# A nanobody against a Gemmiger transposase

The target is a transposase from Gemmiger, possibly a single domain of it: MKQHDYSEPGAYFITVCTKNKAHILSRIAVDLPSSVGRDALIPPRVQLLPAGKIVDDLIRRTETVYDNVTVDAYVIMPNHLHILFHIHAPGNGGGMGASRPTIHQMVRAIKTGTTRHLGHSIFQTSYYDHVIREPRDYDEIFQYIQNNPAKWPHDQFYTSDGEEHP

The starting binder is a nanobody, numbered sequentially along its chain: QVQLQESGGGLVQAGGSLRLSCAASGSGASLLLVGWYRQAPGKQRELVAVIYGEETKYADSVKGRFTISRDNAKNTVYLQMDSLRPEDTAVYYCNAITSKNVGTNYWGQGTQVTVSS

Predicted starting complex, target first:
Amino acid sequence: MKQHDYSEPGAYFITVCTKNKAHILSRIAVDLPSSVGRDALIPPRVQLLPAGKIVDDLIRRTETVYDNVTVDAYVIMPNHLHILFHIHAPGNGGGMGASRPTIHQMVRAIKTGTTRHLGHSIFQTSYYDHVIREPRDYDEIFQYIQNNPAKWPHDQFYTSDGEEHP
Amino acid sequence: QVQLQESGGGLVQAGGSLRLSCAASGSGASLLLVGWYRQAPGKQRELVAVIYGEETKYADSVKGRFTISRDNAKNTVYLQMDSLRPEDTAVYYCNAITSKNVGTNYWGQGTQVTVSS
Repeated sequence: MKQHDYSEPGAYFITVCTKNKAHILSRIAVDLPSSVGRDALIPPRVQLLPAGKIVDDLIRRTETVYDNVTVDAYVIMPNHLHILFHIHAPGNGGGMGASRPTIHQMVRAIKTGTTRHLGHSIFQTSYYDHVIREPRDYDEIFQYIQNNPAKWPHDQFYTSDGEEHP
Repeated sequence: QVQLQESGGGLVQAGGSLRLSCAASGSGASLLLVGWYRQAPGKQRELVAVIYGEETKYADSVKGRFTISRDNAKNTVYLQMDSLRPEDTAVYYCNAITSKNVGTNYWGQGTQVTVSS
């Protein structure tokens, strides 16, 4: 049985969680002052906290560091983040001297960069990864990421304890 | 990143019409949800209309008079404002959420609409 090569072209779903599920990355804001009643049409906002802003910058930097990688979607939740990475096959006129990173290398760069900016680590040592092999799987994961803020109270990572520490 | 530019505001008499445009430029990320907001002097900014996919929603104060629509080929969202009233006087802003960085909003700089009696 062969191990997957995490530098292989394809789409990858990544989840990274904070230590103790601490709500330090963002908070989910359900309201603007409004003359229109809230309903399911208007998704909640993700308001980044200082650590979340650092993480946001590092996620976006991935696309500038590696010319064969895109970040198709991501969400920074209070105590975890989801990233949909896409490693593209080399094309004509591909990157000049660009390296082919593994998913592990990219996740490590985000964690290490965050630690350097904050002066201490905030993420669990492990992370979840899922290799996306079919278009239907991609669509389901993409929709999961899009809907994550709206479904926060029912999310598997949801804890009420972290919400008590603004 | 995405930049939003509003246009189409101006001075109009009560009962008149205006069409606002919100054109998106920059990143190739698709606009997921676009809303029109307005802020009258001394008041809080309020949601007027929103479009998300093919679904639309309106504030009660504008139902039947305002229509939001989009042209994905031009990456532009419109607000058709008919039967305008003096209380519709405000700066109108568009706001967009893209599919890439979920939950992050982009705002335009606004366009003035003034409805005289």

All structures and binding outcomes here are computational predictions, and none comes from an assay.

## CDR1 and the target's loop

How does the p.Leu33Asn variant stack up against the running best, for now the starting design, on predicted binding? It falls behind. The binder's Leu33, in CDR1, rests against Ile42 and Pro43 in a target loop. The variant cannot be placed on the target with confidence, so its contacts are unknown, but a polar amide is probably a poor partner for these nonpolar residues.

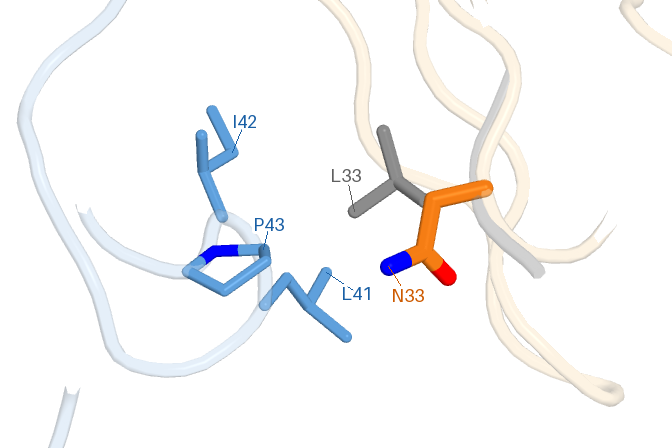
The p.Leu33Asn variant laid onto the earlier design's pose near target Leu41, Ile42 and Pro43, with the old side chain gray, the new one orange and the target's residues blue. Each close-up shows one of several predicted models, with close polar atoms joined by dashes; some don't hold up in repeat predictions, and the text doesn't count them.

## CDR3 along the target's strands and helices

Is the target expected to be bound less tightly after p.Ser99Asn and p.Lys100Met together? Yes, less tightly. In CDR3, Ser99 hydrogen-bonds through its backbone to the target's Gln146. Lys100 forms a salt bridge with the target's Glu63, lies against Val71 and pairs backbone to backbone with Tyr74. The variant's placement is uncertain. Uncharged methionine cannot keep the salt bridge, which is a plausible cost, though either swap could be responsible.

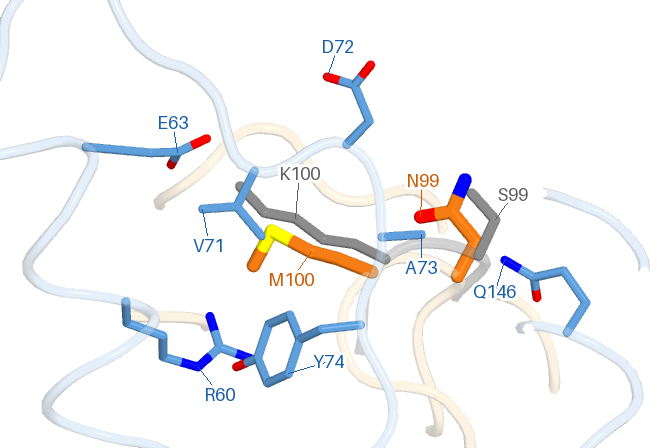
The p.Ser99Asn and p.Lys100Met swaps, with target Arg60, Glu63, Val71, Tyr74 and Gln146.

Is the p.Val102Ile variant predicted to be an improvement on the running best? No, it is a step backward. The binder's Val102 pairs its backbone with the target's Tyr74, and its side chain nestles among Val75 on a strand and Ile145, Gln146 and Pro149 on a helix. No reliable arrangement emerges with isoleucine. Since it is just one carbon larger, the pocket may have little room to spare.

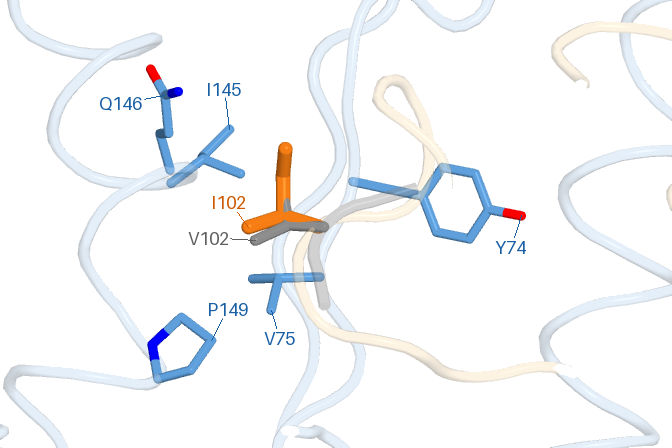
The p.Val102Ile swap, with target Tyr74, Val75, Ile145, Gln146 and Pro149.

Would p.Asn101Tyr help or hurt the modelled interaction with the target? It would hurt. The binder's Asn101 hydrogen-bonds to the target's Asp56 and Tyr74 and also leans on Tyr74. The variant has no dependable fit to inspect, but a large, rigid ring may be hard to accommodate where the compact amide sits.

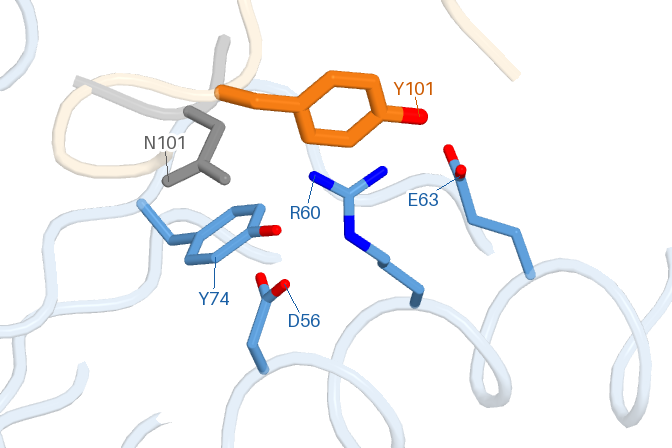
The p.Asn101Tyr swap, with target Asp56, Arg60, Glu63 and Tyr74.

How does a variant with both p.Val102Ile and p.Gly103Phe compare with the running best on predicted binding? It comes in behind. The binder's Gly103 makes a backbone hydrogen bond with the target's Val46, so it and Val102 tie CDR3 to the main chain of the target's strands. How the variant would dock is unclear. Isoleucine at 102 is already unfavorable alone, so the phenylalanine cannot be judged separately.

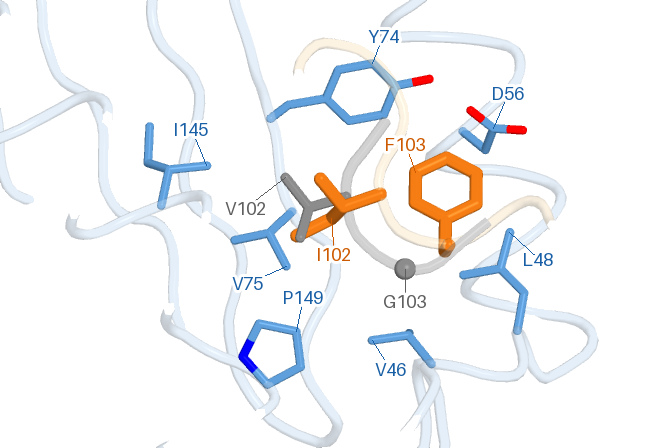
The p.Val102Ile and p.Gly103Phe swaps, with target Val46, Leu48, Tyr74, Val75, Ile145 and Pro149.

Do the predictions have the target bound less tightly after p.Glu55Met and p.Asn101Leu? No, about equally tightly. In CDR2, Met55 touches the target's Leu41 just as Glu55 does. Leu101 gives up the hydrogen bonds to the target's Asp56 and Tyr74, but stays against Tyr74 and reaches Ile76. Elsewhere, the binder's Ile97 meets target Pro43 and its Lys100 meets target Tyr74, while its framework Leu47 loses target Val36.

Nonpolar contact may be making up for the lost hydrogen bonds. Leucine is much closer to asparagine in size than tyrosine is, which suggests that size matters more than polarity at 101, though the second swap clouds the comparison. With no clear gain, neither swap is kept.

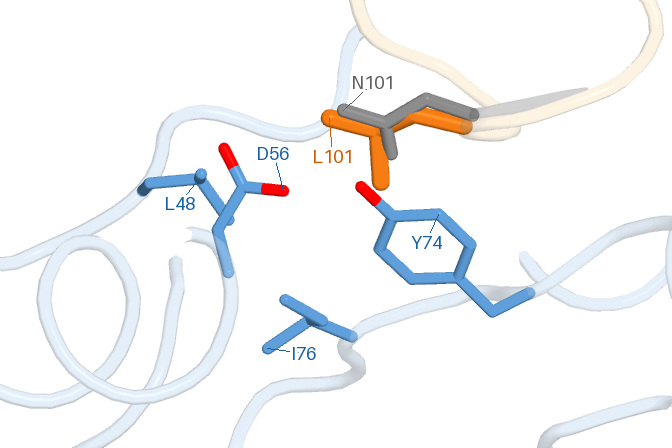
The p.Asn101Leu swap, with target Leu48, Asp56, Tyr74 and Ile76.

Is p.Gly103Ile predicted to improve on the running best? No, it sets the design back. This time the binder's glycine is replaced alone, and again the variant finds no convincing position. Glycine can approach a strand closely and adopt backbone angles that branched residues resist. Isoleucine may therefore crowd the site or distort the hydrogen bond to the target's Val46.

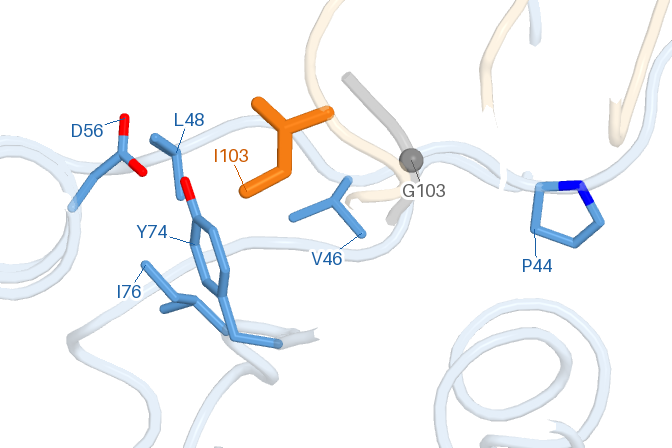
The p.Gly103Ile swap, with target Pro44, Val46, Leu48, Asp56, Tyr74 and Ile76.

## CDR2 and the target's loop

Would p.Tyr52Met be expected to help or hurt the interaction? The prediction is that it hurts. The binder's Tyr52, in CDR2, lies against Leu41 in the target's loop, and without it the complex cannot be modelled with assurance. Methionine is hydrophobic too, so greasiness alone seems insufficient. A flat, rigid ring may give the target's leucine a better resting surface than a flexible chain does.

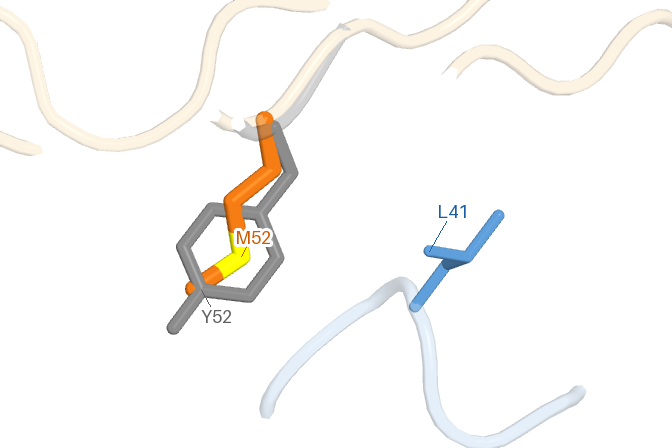
The p.Tyr52Met variant laid onto the earlier design's pose, with target Leu41.

## The CDR3 and CDR1 surfaces

Where does the p.Thr104Val variant stand against the running best on computed binding? Ahead of it. The binder's Thr104, in CDR3, has no consistent contact with the target, whereas Val104 settles against Val46 and Leu48 on a target strand. The binder's Lys100 also gains side-chain contact with target Tyr74.

Valine has nearly the shape of threonine, with a methyl group in place of the hydroxyl. The gain probably comes from covering a nonpolar patch without adding bulk or having to strip water from a polar group. This variant becomes the running best.

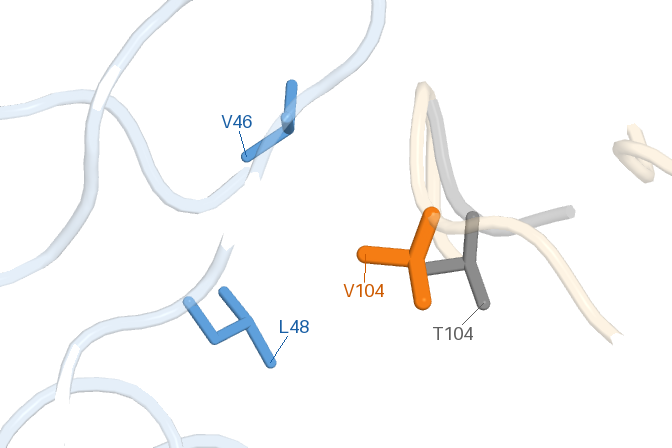
The p.Thr104Val swap, with target Val46 and Leu48.

Will the target be bound less tightly, as modelled, after p.Leu33Tyr and p.Val102Thr? Yes, less tightly. The binder's Tyr33 keeps leucine's contacts with target Ile42 and Pro43. Thr102 keeps valine's pocket contacts and backbone pairing, and even adds a hydrogen bond to the backbone of target Tyr74.

The contacts alone do not explain the decline. Each swap brings a hydroxyl to a largely nonpolar surface, which may cost more than the new bond repays, but their effects cannot be separated. Neither is kept.

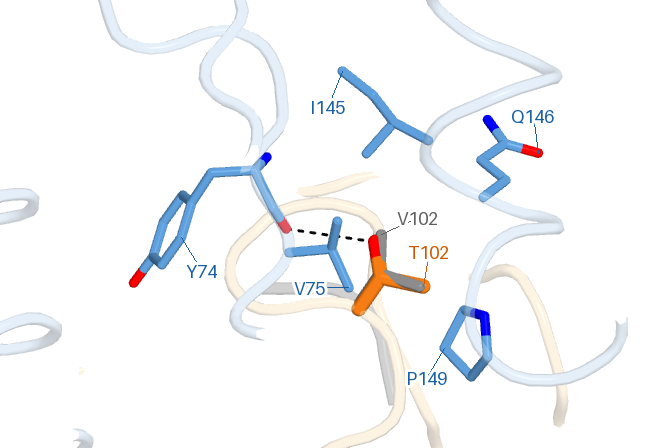
The p.Val102Thr swap, with target Tyr74, Val75, Ile145, Gln146 and Pro149.

Is the p.Asn105Gln variant a predicted improvement on the running best? Yes, it is an improvement. In the running best, Asn105 of CDR3 lies against Arg45 on a target strand, and Gln105 does the same, so the contacts offer no clear reason. Glutamine carries the same amide on a longer arm, which may fit more comfortably along the arginine. The swap joins p.Thr104Val in the running best.

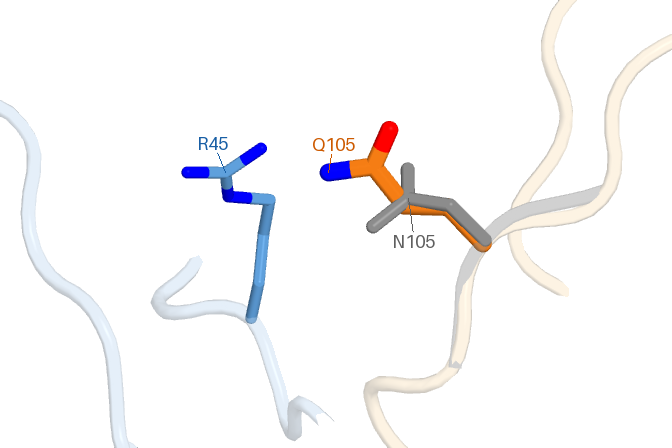
The p.Asn105Gln swap, with target Arg45.

Would p.Val102Gly help or hurt predicted binding? It would hurt badly, and the variant has no trustworthy docking position. Glycine leaves nothing to fill the target pocket formed by Val75, Ile145, Gln146 and Pro149, and its flexibility may loosen the backbone pairing with target Tyr74. Taken with the isoleucine result, this suggests a pocket that needs filling but is easily overfilled.

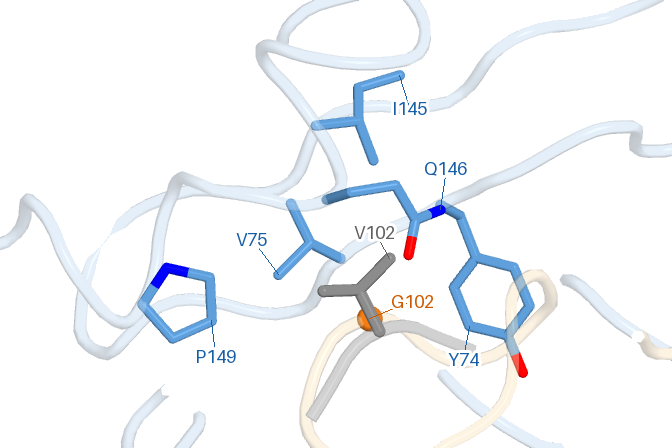
The p.Val102Gly swap, with target Tyr74, Val75, Ile145, Gln146 and Pro149.

How does p.Leu33Asn stack up on predicted binding now that the running best carries Val104 and Gln105? It trails. Here the binder's Leu33 only grazes the target's Leu41, Ile42 and Pro43. Asn33 brushes Leu41 and Pro43 but loses Ile42, and a hydrogen bond from the binder's Gln1 to target Arg60 disappears as well. Even a light nonpolar touch seems to serve this loop better than a small polar group.

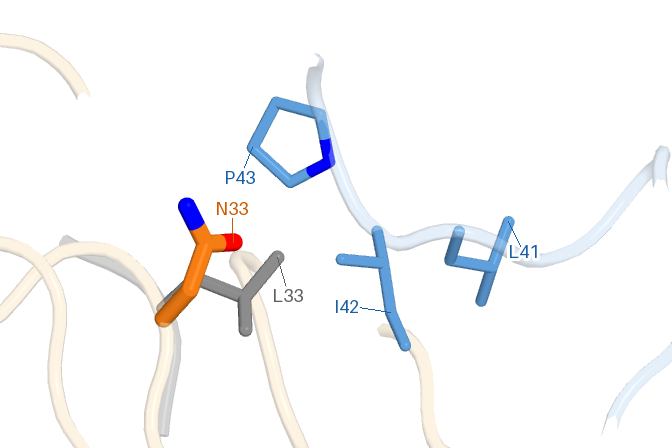
The p.Leu33Asn swap, with target Leu41, Ile42 and Pro43.

Is a looser hold on the target expected after p.Ser99Arg? Yes, a looser one. The binder's Arg99 makes the same backbone hydrogen bond to target Gln146 as serine and adds nothing, so the contacts leave the result unexplained. A long, charged side chain with no partner may simply be a burden beside this helix.

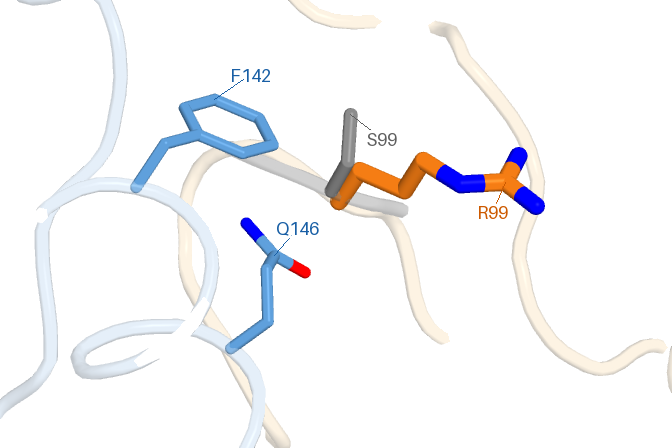
The p.Ser99Arg swap, with target Phe142 and Gln146.

Is a variant combining p.Leu33Phe and p.Lys100Arg predicted to improve on the running best? Yes, it improves on it. Where the binder's Leu33 only skims the target's Leu41, Ile42 and Pro43, Phe33 sits firmly against them. Arg100 retains the salt bridge to target Glu63 and both the backbone pairing and the side-chain contact with Tyr74. It trades lysine's nonpolar contact with target Val71 for a hydrogen bond to that residue's backbone.

Elsewhere, the binder's Leu47 and Val50 gain contact with target Ile42 and Leu41 respectively, and its Asn95 hydrogen-bonds to target Arg45. A broad ring without a hydroxyl plausibly suits the loop, while arginine keeps the charge and offers more hydrogen-bond donors. Neither swap can be credited alone, and both are kept.

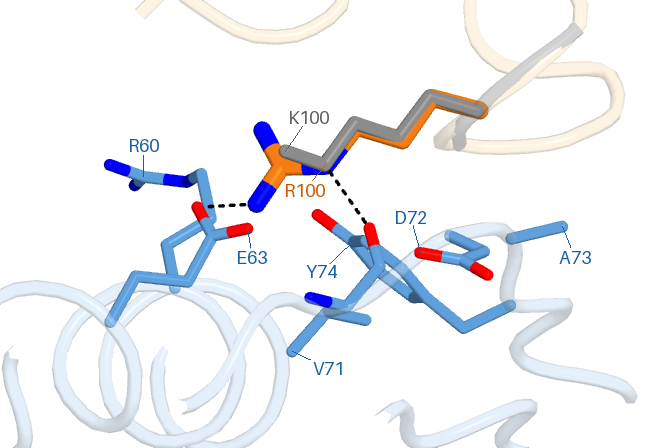
The p.Lys100Arg swap, with target Arg60, Glu63, Val71, Asp72, Ala73 and Tyr74.

## The whole interface

The best design overall carries p.Leu33Phe, p.Lys100Arg, p.Thr104Val and p.Asn105Gln. It is predicted to bind far better than the starting design, and its interface is modelled with confidence.

Its sequence is: QVQLQESGGGLVQAGGSLRLSCAASGSGASLLFVGWYRQAPGKQRELVAVIYGEETKYADSVKGRFTISRDNAKNTVYLQMDSLRPEDTAVYYCNAITSRNVGVQYWGQGTQVTVSS

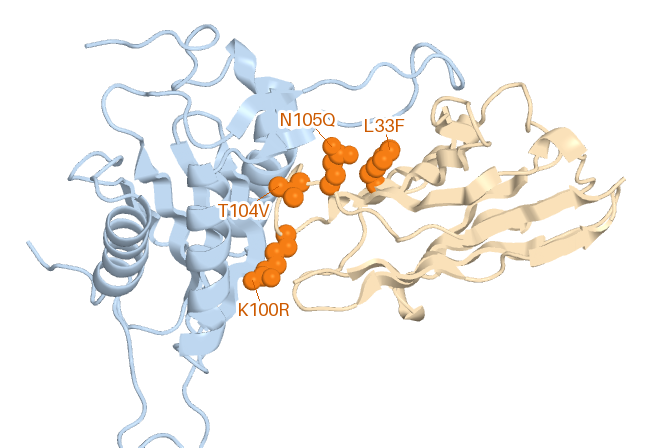
The whole final complex, with the target pale blue, the binder pale orange and the side chains that differ from the start shown as orange spheres.

The predictions favor a binder whose CDR3 pairs its backbone with the target's Tyr74 and Val46 and carries closely fitted side chains. They favor serine at binder position 99, a positive charge at 100 facing target Glu63, and a modestly sized residue such as asparagine at 101. Valine suits 102, in the pocket between target Val75 and the helix bearing Ile145, and glycine suits 103. Another valine at 104 covers target Val46 and Leu48, and glutamine at 105 lies along target Arg45, hydrogen-bonding to it in the final model.

On the target's loop from Leu41 to Pro43, the predictions favor broad nonpolar cover, supplied by the binder's Tyr52 and by Phe33, whose benefit is seen only together with Arg100. They argue against asparagine at binder position 33, methionine at 52, arginine at 99, tyrosine at 101, bulk at 103, and either enlarging or removing the valine side chain at 102.